# Antibody Fv substitutions against a DUF104 domain-containing protein

The target is a DUF104 domain-containing protein from Candidatus Thermoplasmatota.

Target sequence: MLELRGIRKGIEVLVRNPDAPHQPARRAVVIRTYPSPSRWCVVRFESGDYAQVEEDQVTTMFEEYRKGRD

Starting Fv, numbered sequentially along each chain: VH: EVQLVESGGGLVQPGGSLKLSCAASGFTFSSYWMNWVRQAPGKGLEWVARILTKNRRYDTYYADSVKDRFTISRDDSKNTAYLQMNNLKTEDTAVYYCARQEITETSAIDYWGQGTLVTVSS VL: QTVVTQEPSLTVSPGGTVTLTCGSSTGAIDDDWEVNWVQQKPGQAPRGLIGSTSNRVSGTPARFSGSLLGGKAALTLSGVQPEDEAEYYCLLEGNTDLVFGGGTKLTVL

In silico complex, binder last:
């Protein structure tokens, strides 16, 4: 069971590109979330670009902080 | 200049088929969701179908009234959206608009074509 | 079968203020809904005015504002101009439905 991740409109996240896994994750803001058929969202990058990304491409800043502690 | 031009409308008998096209120019077509919306003579707007972008695997959504009879598609290499309409009924008579949808905070269906008339009549 | 309800017609004087509303039979509209407002002038194709409840499309005059009001979506025109005479549709996307309202014919006299 996946725990609640708190991905919602307005939060800042890090987004990875699965087609370029060697590139660093990019900072973005969640614009909207969609529950089906799989959870996904629209994000806006700092550059002003938008993307439609799967939930598993996204790391919250809280999750990133926890990684740094572990 | 953003342009959307629908074509393929016409007169068809009940049970017949038509395929509509929506030719797009003046913007990056592949970066927008596309919608078909119809308007029966003297009536309001009715949403018909939506198709998402390639990175959402071109997922499609339909109004219940057209589900299993209509198929929305797109060809990004031709900057064109399509609506295949099968088993047409008299209640499908309408002007059919294509319209693009922003994938931004606004998330608006902002630009619409001029429409193409479909008449289903015996 | 979601029903989206708008006032059939409203009248406003030039320079006046009017609020059009949009309600859903399935429940109160809140921040989780996508709300679009679309303008259609007689004999013309529609154009988008507002998306995501309150965000103006580029080129939408500032006198148009969108909001939530008492569990409904609202379109407020402040300082109405004669060219605002048109039919206004809301489009709602909730959990399962994407549905236009019946439209409000706005008369400016």
């Amino acid at each position: 069971m996946l725990e609640l991740r708190g991905i919602r409109k307005g939060i800042e996240v890090l987004v990875r590109n699965p087609d370029a896994p060697h590139q660093p994750a990019r900072r973005a803001v969640v614009i909207r979330t969609y529950p089906s058929p799989s959870r996904w969202c629209v994000v806006r990058f700092e550059s002003g670009d938008y993307a439609q990304v799967e939930e598993d491409q996204v790391t919250t800043m809280f999750e990133e902080y926890r990684k740094g502690r572990d | 200049e953003v342009q959307l031009v629908e074509s393929g409308g016409g007169l068809v008998q009940p049970g017949g088929s038509l395929k509509l096209s929506c030719a797009a120019s003046g913007f990056t077509f592949s970066s927008y969701w596309m919608n078909w919306v119809r308007q029966a003579p003297g009536k309001g707007l009715e949403w018909v179908a939506r198709i998402l972008t390639k990175n959402r695997r071109y997922d499609t959504y339909y109004a219940d009234s057209v589900k299993d009879r209509f198929t929305i598609s797109r060809d990004d290499s031709k900057n064109t959206a399509y609506l295949q309409m099968n088993n047409l009924k008299t209640e499908d008579t309408a002007v059919y608009y294509c319209a693009r949808q922003e994938i931004t905070e606004t998330s608006a269906i902002d630009y619409w074509g001029q429409g193409t008339l479909v008449t289903v009549s015996s | 079968q979601t029903v989206v309800t708008q006032e059939p017609s409203l009248t406003v004087s030039p320079g006046g203020t009017v609020t059009l509303t949009c309600g859903s039979s399935t429940g109160a509209i809140d921040d989780d809904w996508e709300v679009n407002w679309v303008q259609q002038k007689p004999g013309q194709a529609p154009r988008g005015l507002i998306g995501s409840t309150s965000n103006r499309v580029s080129g939408t005059p500032a006198r148009f504002s969108g909001s939530l009001l008492g569990g409904k979506a609202a379109l407020t025109l402040s300082g109405v101009q004669p060219e605002d005479e048109a039919e206004y549709y809301c489009l709602l996307e909730g959990n399962t439905d994407l549905v236009f309202g019946g439209g409000t014919k706005l008369t400016v006299l």

All structures and outcomes here come from computation, and none has been measured.

## Heavy-chain E105Q

The short version for E105Q: predicted binding is worse than for the starting design, which stays the reference. In CDR-H3, E105 forms a salt bridge with target R44, hydrogen bonds to target Y50, and rests against both and target I31. Glutamine has a similar shape but no charge, and the mutant cannot be placed reliably on the target. That suggests the charge pairing matters.

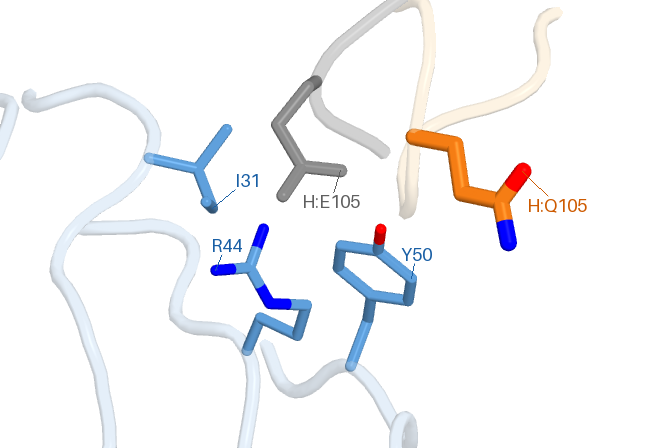
Heavy-chain E105Q laid onto the reference pose, with the old side chain in gray, the new one in orange, and target I31, R44 and Y50 in blue. Throughout, dashed lines are the polar contacts of just the one model drawn; the description keeps to bonds found in a majority of the models.

## Heavy-chain R50K

The R50K mutant is a keeper: it is predicted to bind better and becomes the reference. Neither arginine nor lysine makes a steady target contact from this CDR-H2 position, although light-chain E93 now packs against target R32. The smaller cation may let its neighbours settle differently, but the contacts offer no direct explanation.

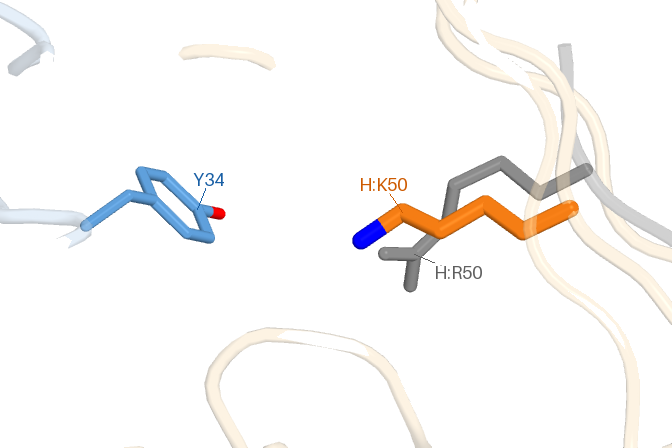
Heavy-chain R50K with target Y34.

## Heavy-chain S107G

Against the reference, S107G likely ties on computed binding, so serine stays. Both residues only graze target R32 from CDR-H3. The backbone of heavy-chain T104 gains a hydrogen bond to that arginine, while light-chain E93 loses its salt bridge and packing with it. These changes may roughly cancel.

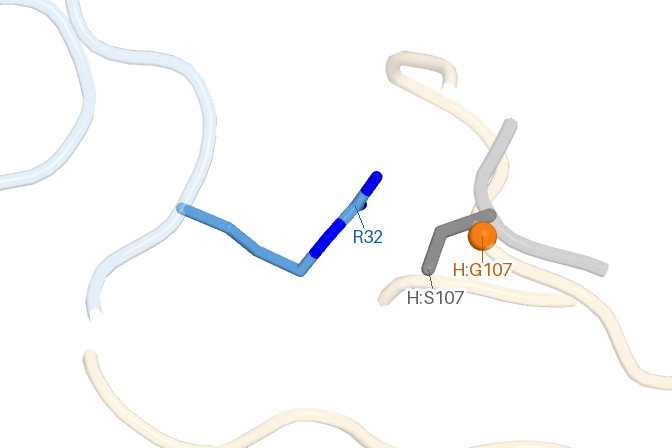
Heavy-chain S107G with target R32.

## Heavy-chain W33Q

Introducing W33Q sharply decreases predicted affinity, and the reference keeps tryptophan. This CDR-H1 residue lies against target Y34, W40 and Q52, and hydrogen bonds to the last. With glutamine, no convincing binding mode emerges. Glutamine can still donate a hydrogen bond, so the missing ingredient is probably the broad ring that meets the target's aromatic patch.

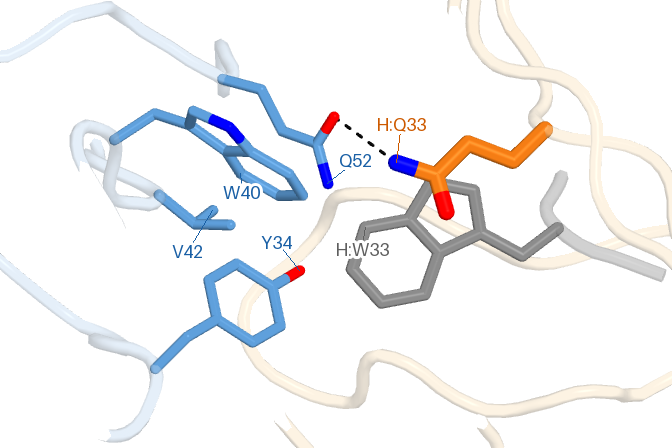
Heavy-chain W33Q with target Y34, W40, V42 and Q52.

## Heavy-chain E105R

Carrying E105R, the binder is severely impaired in predicted binding, and the substitution is dropped. Glutamate pairs with target R44 and hydrogen bonds to target Y50, whereas the arginine mutant has no dependable placement. Reversing the charge costs more than neutralising it, as one would expect from repulsion by target R44, though extra bulk may contribute.

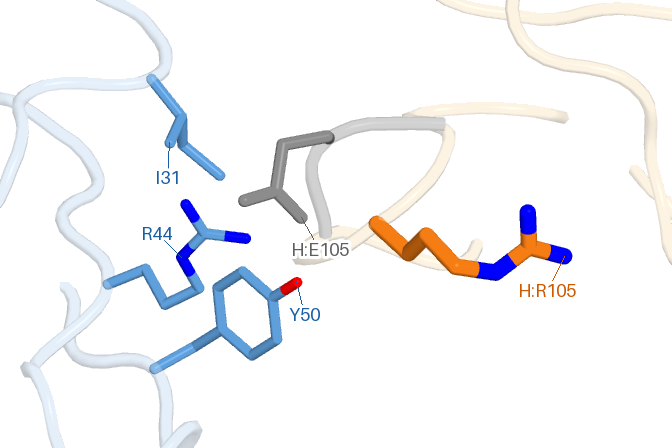
Heavy-chain E105R laid onto the reference pose, with target I31, R44 and Y50.

## Light-chain N95R

In short, N95R is expected to weaken binding, so the reference stands. In CDR-L3, N95 hydrogen bonds to the backbone of target P35 and S36. Arginine retains packing against that proline but trades the hydrogen bonds for a salt bridge with target E3.

Around target R32, light-chain E34 loses its salt bridge, heavy-chain K50 brings a like charge close, and heavy-chain S107 gains a hydrogen bond. The new bonds apparently do not repay the losses.

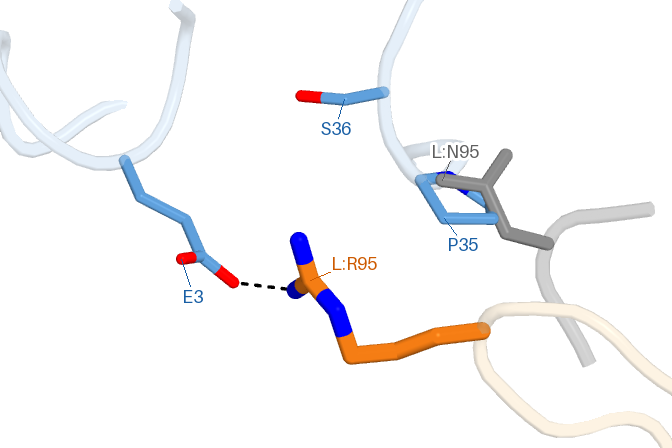
Light-chain N95R, with the old binder laid onto the new pose, beside target E3, P35 and S36.

## Heavy-chain N55S

The N55S mutant earns its place as the new reference, with better modelled binding. Asparagine in CDR-H2 packs against target Q52, while serine hardly reaches it. Elsewhere, heavy-chain S107 gains a hydrogen bond to target R32. A smaller side chain may ease the fit, since direct contact here does not increase.

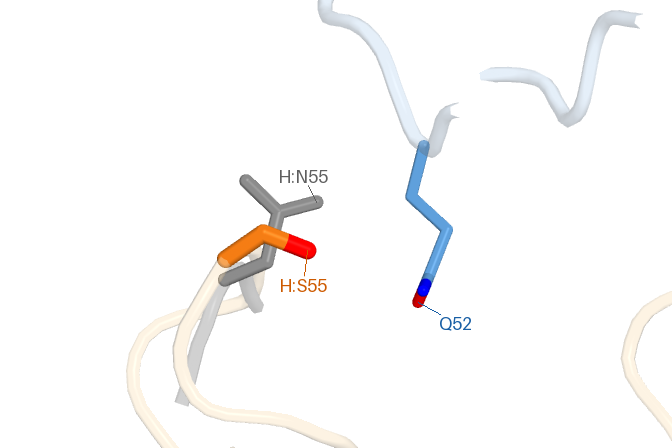
Heavy-chain N55S with target Q52.

## Heavy-chain K50D

Against the reference, K50D loses heavily on predicted binding and is discarded. Lysine only brushes target Y34, yet aspartate leaves the complex uncertain, so lost target contacts hardly explain the result. Since both lysine and arginine are tolerated, a long, positive side chain may support the antibody's own loop arrangement.

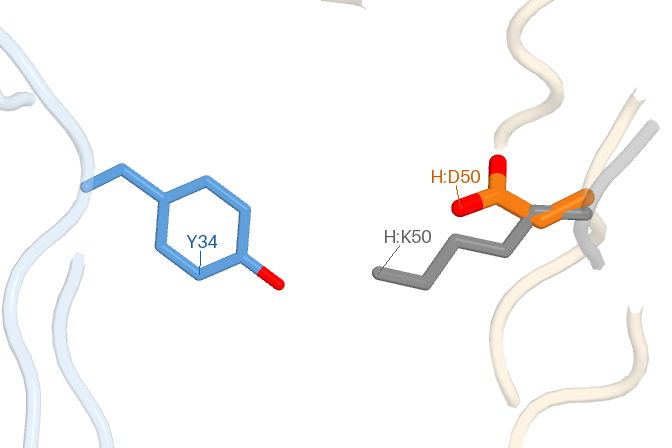
Heavy-chain K50D with target Y34.

## Light-chain S52L

Putting S52L into the binder greatly lowers its computed affinity, so serine is retained. This CDR-L2 residue makes only glancing contact with target K9, and the leucine mutant yields no trustworthy pose. There may be too little room for a branched hydrophobic group, although the contacts do not establish a clash.

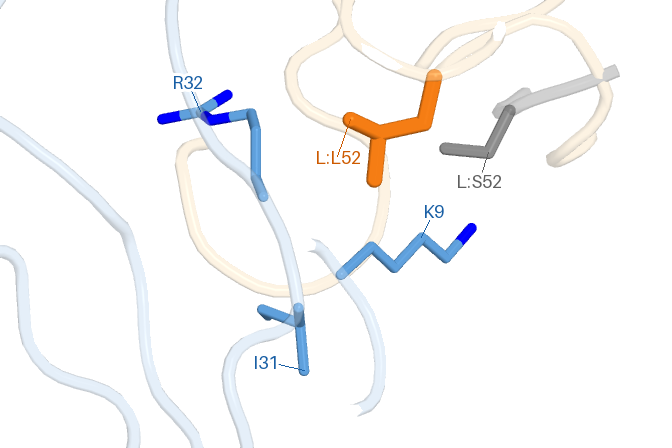
Light-chain S52L with target K9, I31 and R32.

## Light-chain N95P

With N95P, the binder is impaired in expected binding, and the reference is unchanged. Here N95 hydrogen bonds to target S38 and to the backbone of target P35 and S36. Proline makes no lasting contact, and heavy-chain W33 also loses its packing against target V42. As with arginine, the likely cost is giving up an amide that fits this target loop.

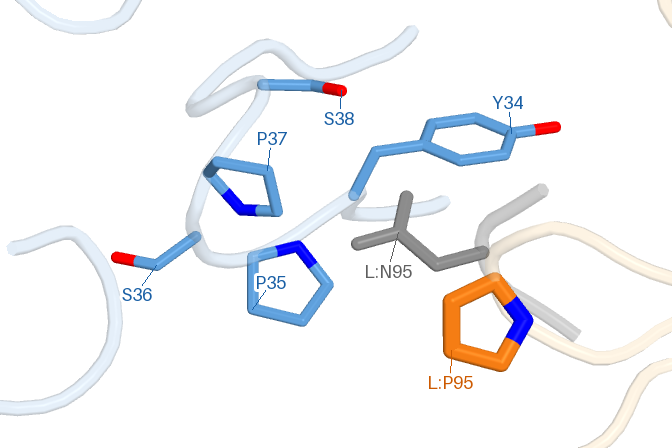
Light-chain N95P with target Y34, P35, S36, P37 and S38.

## Heavy-chain I103V

The short version for I103V: much worse predicted binding, so isoleucine stays. From CDR-H3, I103 touches both target V42 and Q52, while valine reaches only the glutamine. Light-chain E93 also stops packing against target R32. Such a large penalty for one carbon suggests that hydrophobic reach to target V42 is important.

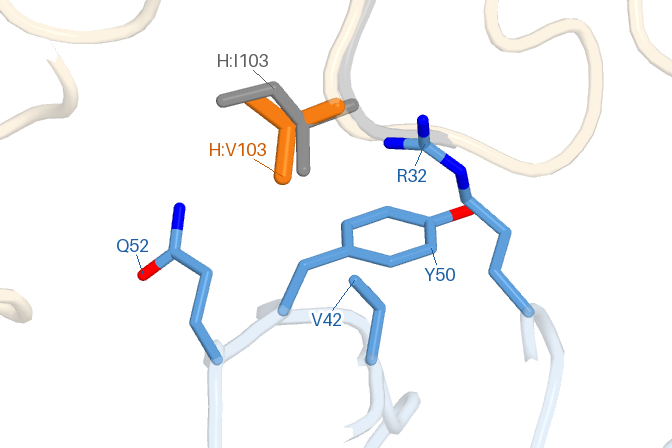
Heavy-chain I103V with target R32, V42, Y50 and Q52.

## Heavy-chain S107G and light-chain G94Y

The mutant with heavy-chain S107G and light-chain G94Y is a keeper: it is predicted to bind better, and both substitutions enter the reference. Heavy-chain position 107 goes from hydrogen bonding with target R32 to skimming it. In CDR-L3, G94 only skims the same arginine, and Y94 has no consistent target contact.

Light-chain E93 also loses packing against target R32, and light-chain N95 loses its hydrogen bond to the target P35 backbone. These losses do not explain the gain. S107G alone ties in an earlier background, but G94Y is not tested alone, so neither can take the credit.

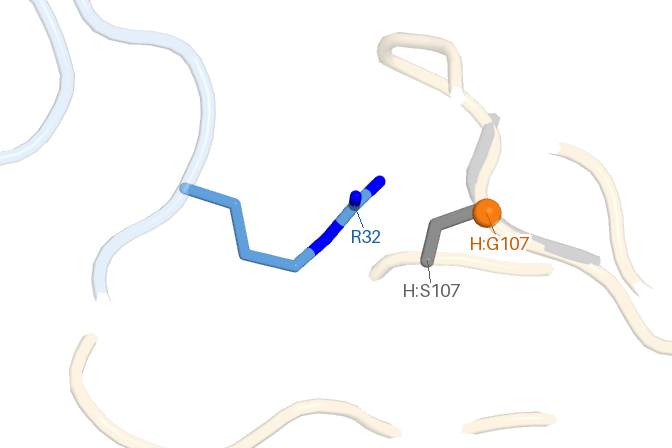
Heavy-chain S107G in the double mutant, with target R32.

## Heavy-chain E105D

Against the reference, E105D likely wins on modelled binding, and it is carried forward. Aspartate keeps the salt bridge to target R44, the hydrogen bond to target Y50 and the packing against both. It gives up contact with target I31 but adds a hydrogen bond from its own backbone to target Y50. Unlike glutamine or arginine, it preserves the negative charge, and its shorter reach may draw the loop closer.

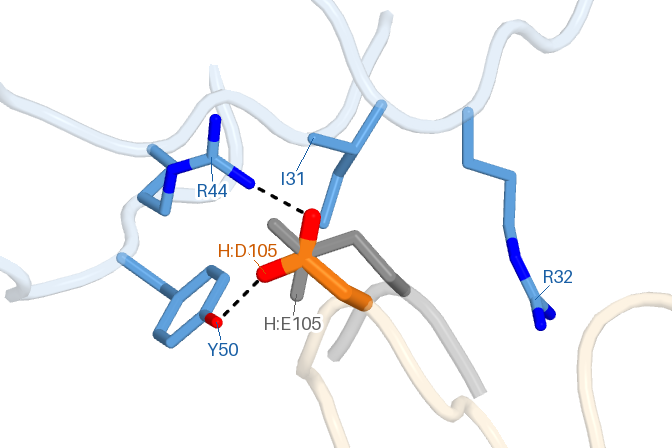
Heavy-chain E105D with target I31, R32, R44 and Y50.

## Heavy-chain S55G and light-chain E93R

Introducing heavy-chain S55G with light-chain E93R decreases predicted affinity steeply, and neither is kept. In the reference, S55 hydrogen bonds to target Q52, a contact glycine loses. E93, in CDR-L3, has a salt bridge to target R32 and a hydrogen bond to target Y34. Arginine instead leans on that tyrosine and bonds to the target T33 backbone.

The pose shifts: heavy-chain W33 loses packing against target R32 and V42, heavy-chain K50 no longer sits near target R32, and light-chain S52 gains a hydrogen bond to it. Charge reversal is a plausible culprit, but the two substitutions cannot be separated.

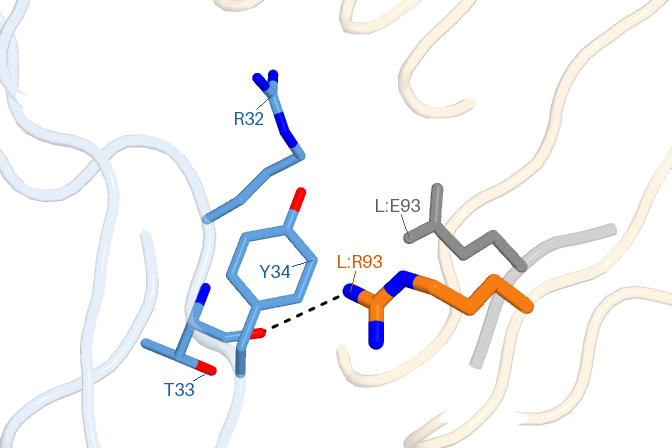
Light-chain E93R in the double mutant, with target R32, T33 and Y34.

## Heavy-chain G107L

Carrying G107L, the binder is essentially unchanged in predicted binding, so glycine remains. Leucine exchanges glycine's backbone hydrogen bond to target R32 for packing against target I31 and R32. Heavy-chain W33 loses contact with that arginine, the like charge of heavy-chain K50 moves away from it, and light-chain E93 loses its hydrogen bond to target Y34. Gains and losses seem to balance.

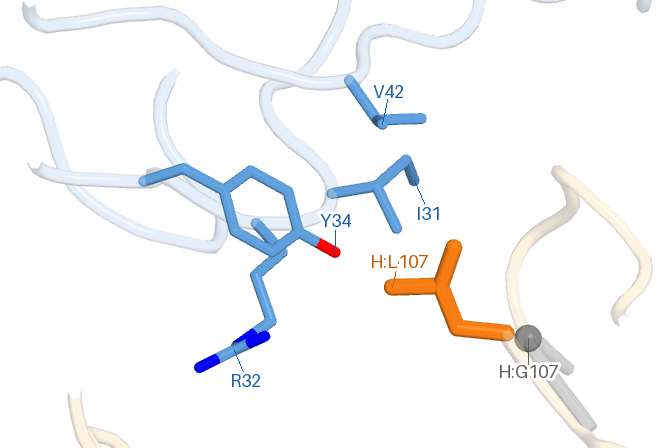
Heavy-chain G107L with target I31, R32, Y34 and V42.

## Heavy-chain R50K, N55S, E105D and S107G with light-chain G94Y

This combination is the best overall, with a confidently modelled interface and far better predicted binding than the start.

Final sequence: VH: EVQLVESGGGLVQPGGSLKLSCAASGFTFSSYWMNWVRQAPGKGLEWVAKILTKSRRYDTYYADSVKDRFTISRDDSKNTAYLQMNNLKTEDTAVYYCARQEITDTGAIDYWGQGTLVTVSS VL: QTVVTQEPSLTVSPGGTVTLTCGSSTGAIDDDWEVNWVQQKPGQAPRGLIGSTSNRVSGTPARFSGSLLGGKAALTLSGVQPEDEAEYYCLLEYNTDLVFGGGTKLTVL

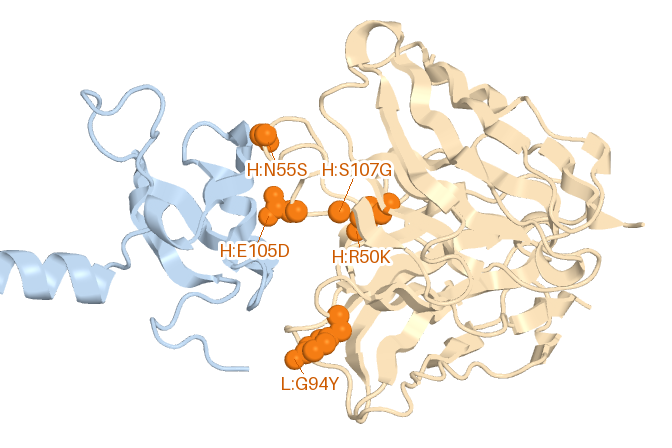
The whole final complex, with the target in pale blue, the binder in pale orange, and side chains that differ from the start as orange spheres.

## What this target wants from a binder

The predictions favor a hydrophobic core against the target's strands: tryptophan at heavy-chain 33 over target Y34 and W40, and isoleucine at heavy-chain 103 reaching target V42.

Around that core, they favor complementary charges. Heavy-chain 105 should be acidic, preferably aspartate, to meet target R44 and Y50. In the final model, light-chain E34 and E93 pair with target R32, and heavy-chain R56 and R57 with target E54, though no single substitution tests these pairs.

Asparagine is preferred at light-chain 95, beside the target P35 loop, as are lysine at heavy-chain 50 and serine at heavy-chain 55. Heavy-chain 107 is permissive, and light-chain Y94 is supported only together with glycine there.

The predictions argue against shrinking the core residues, removing or reversing the charge at heavy-chain 105, and putting arginine or proline at light-chain 95. They also disfavor aspartate at heavy-chain 50 and leucine at light-chain 52, even though both positions make little direct contact with the target.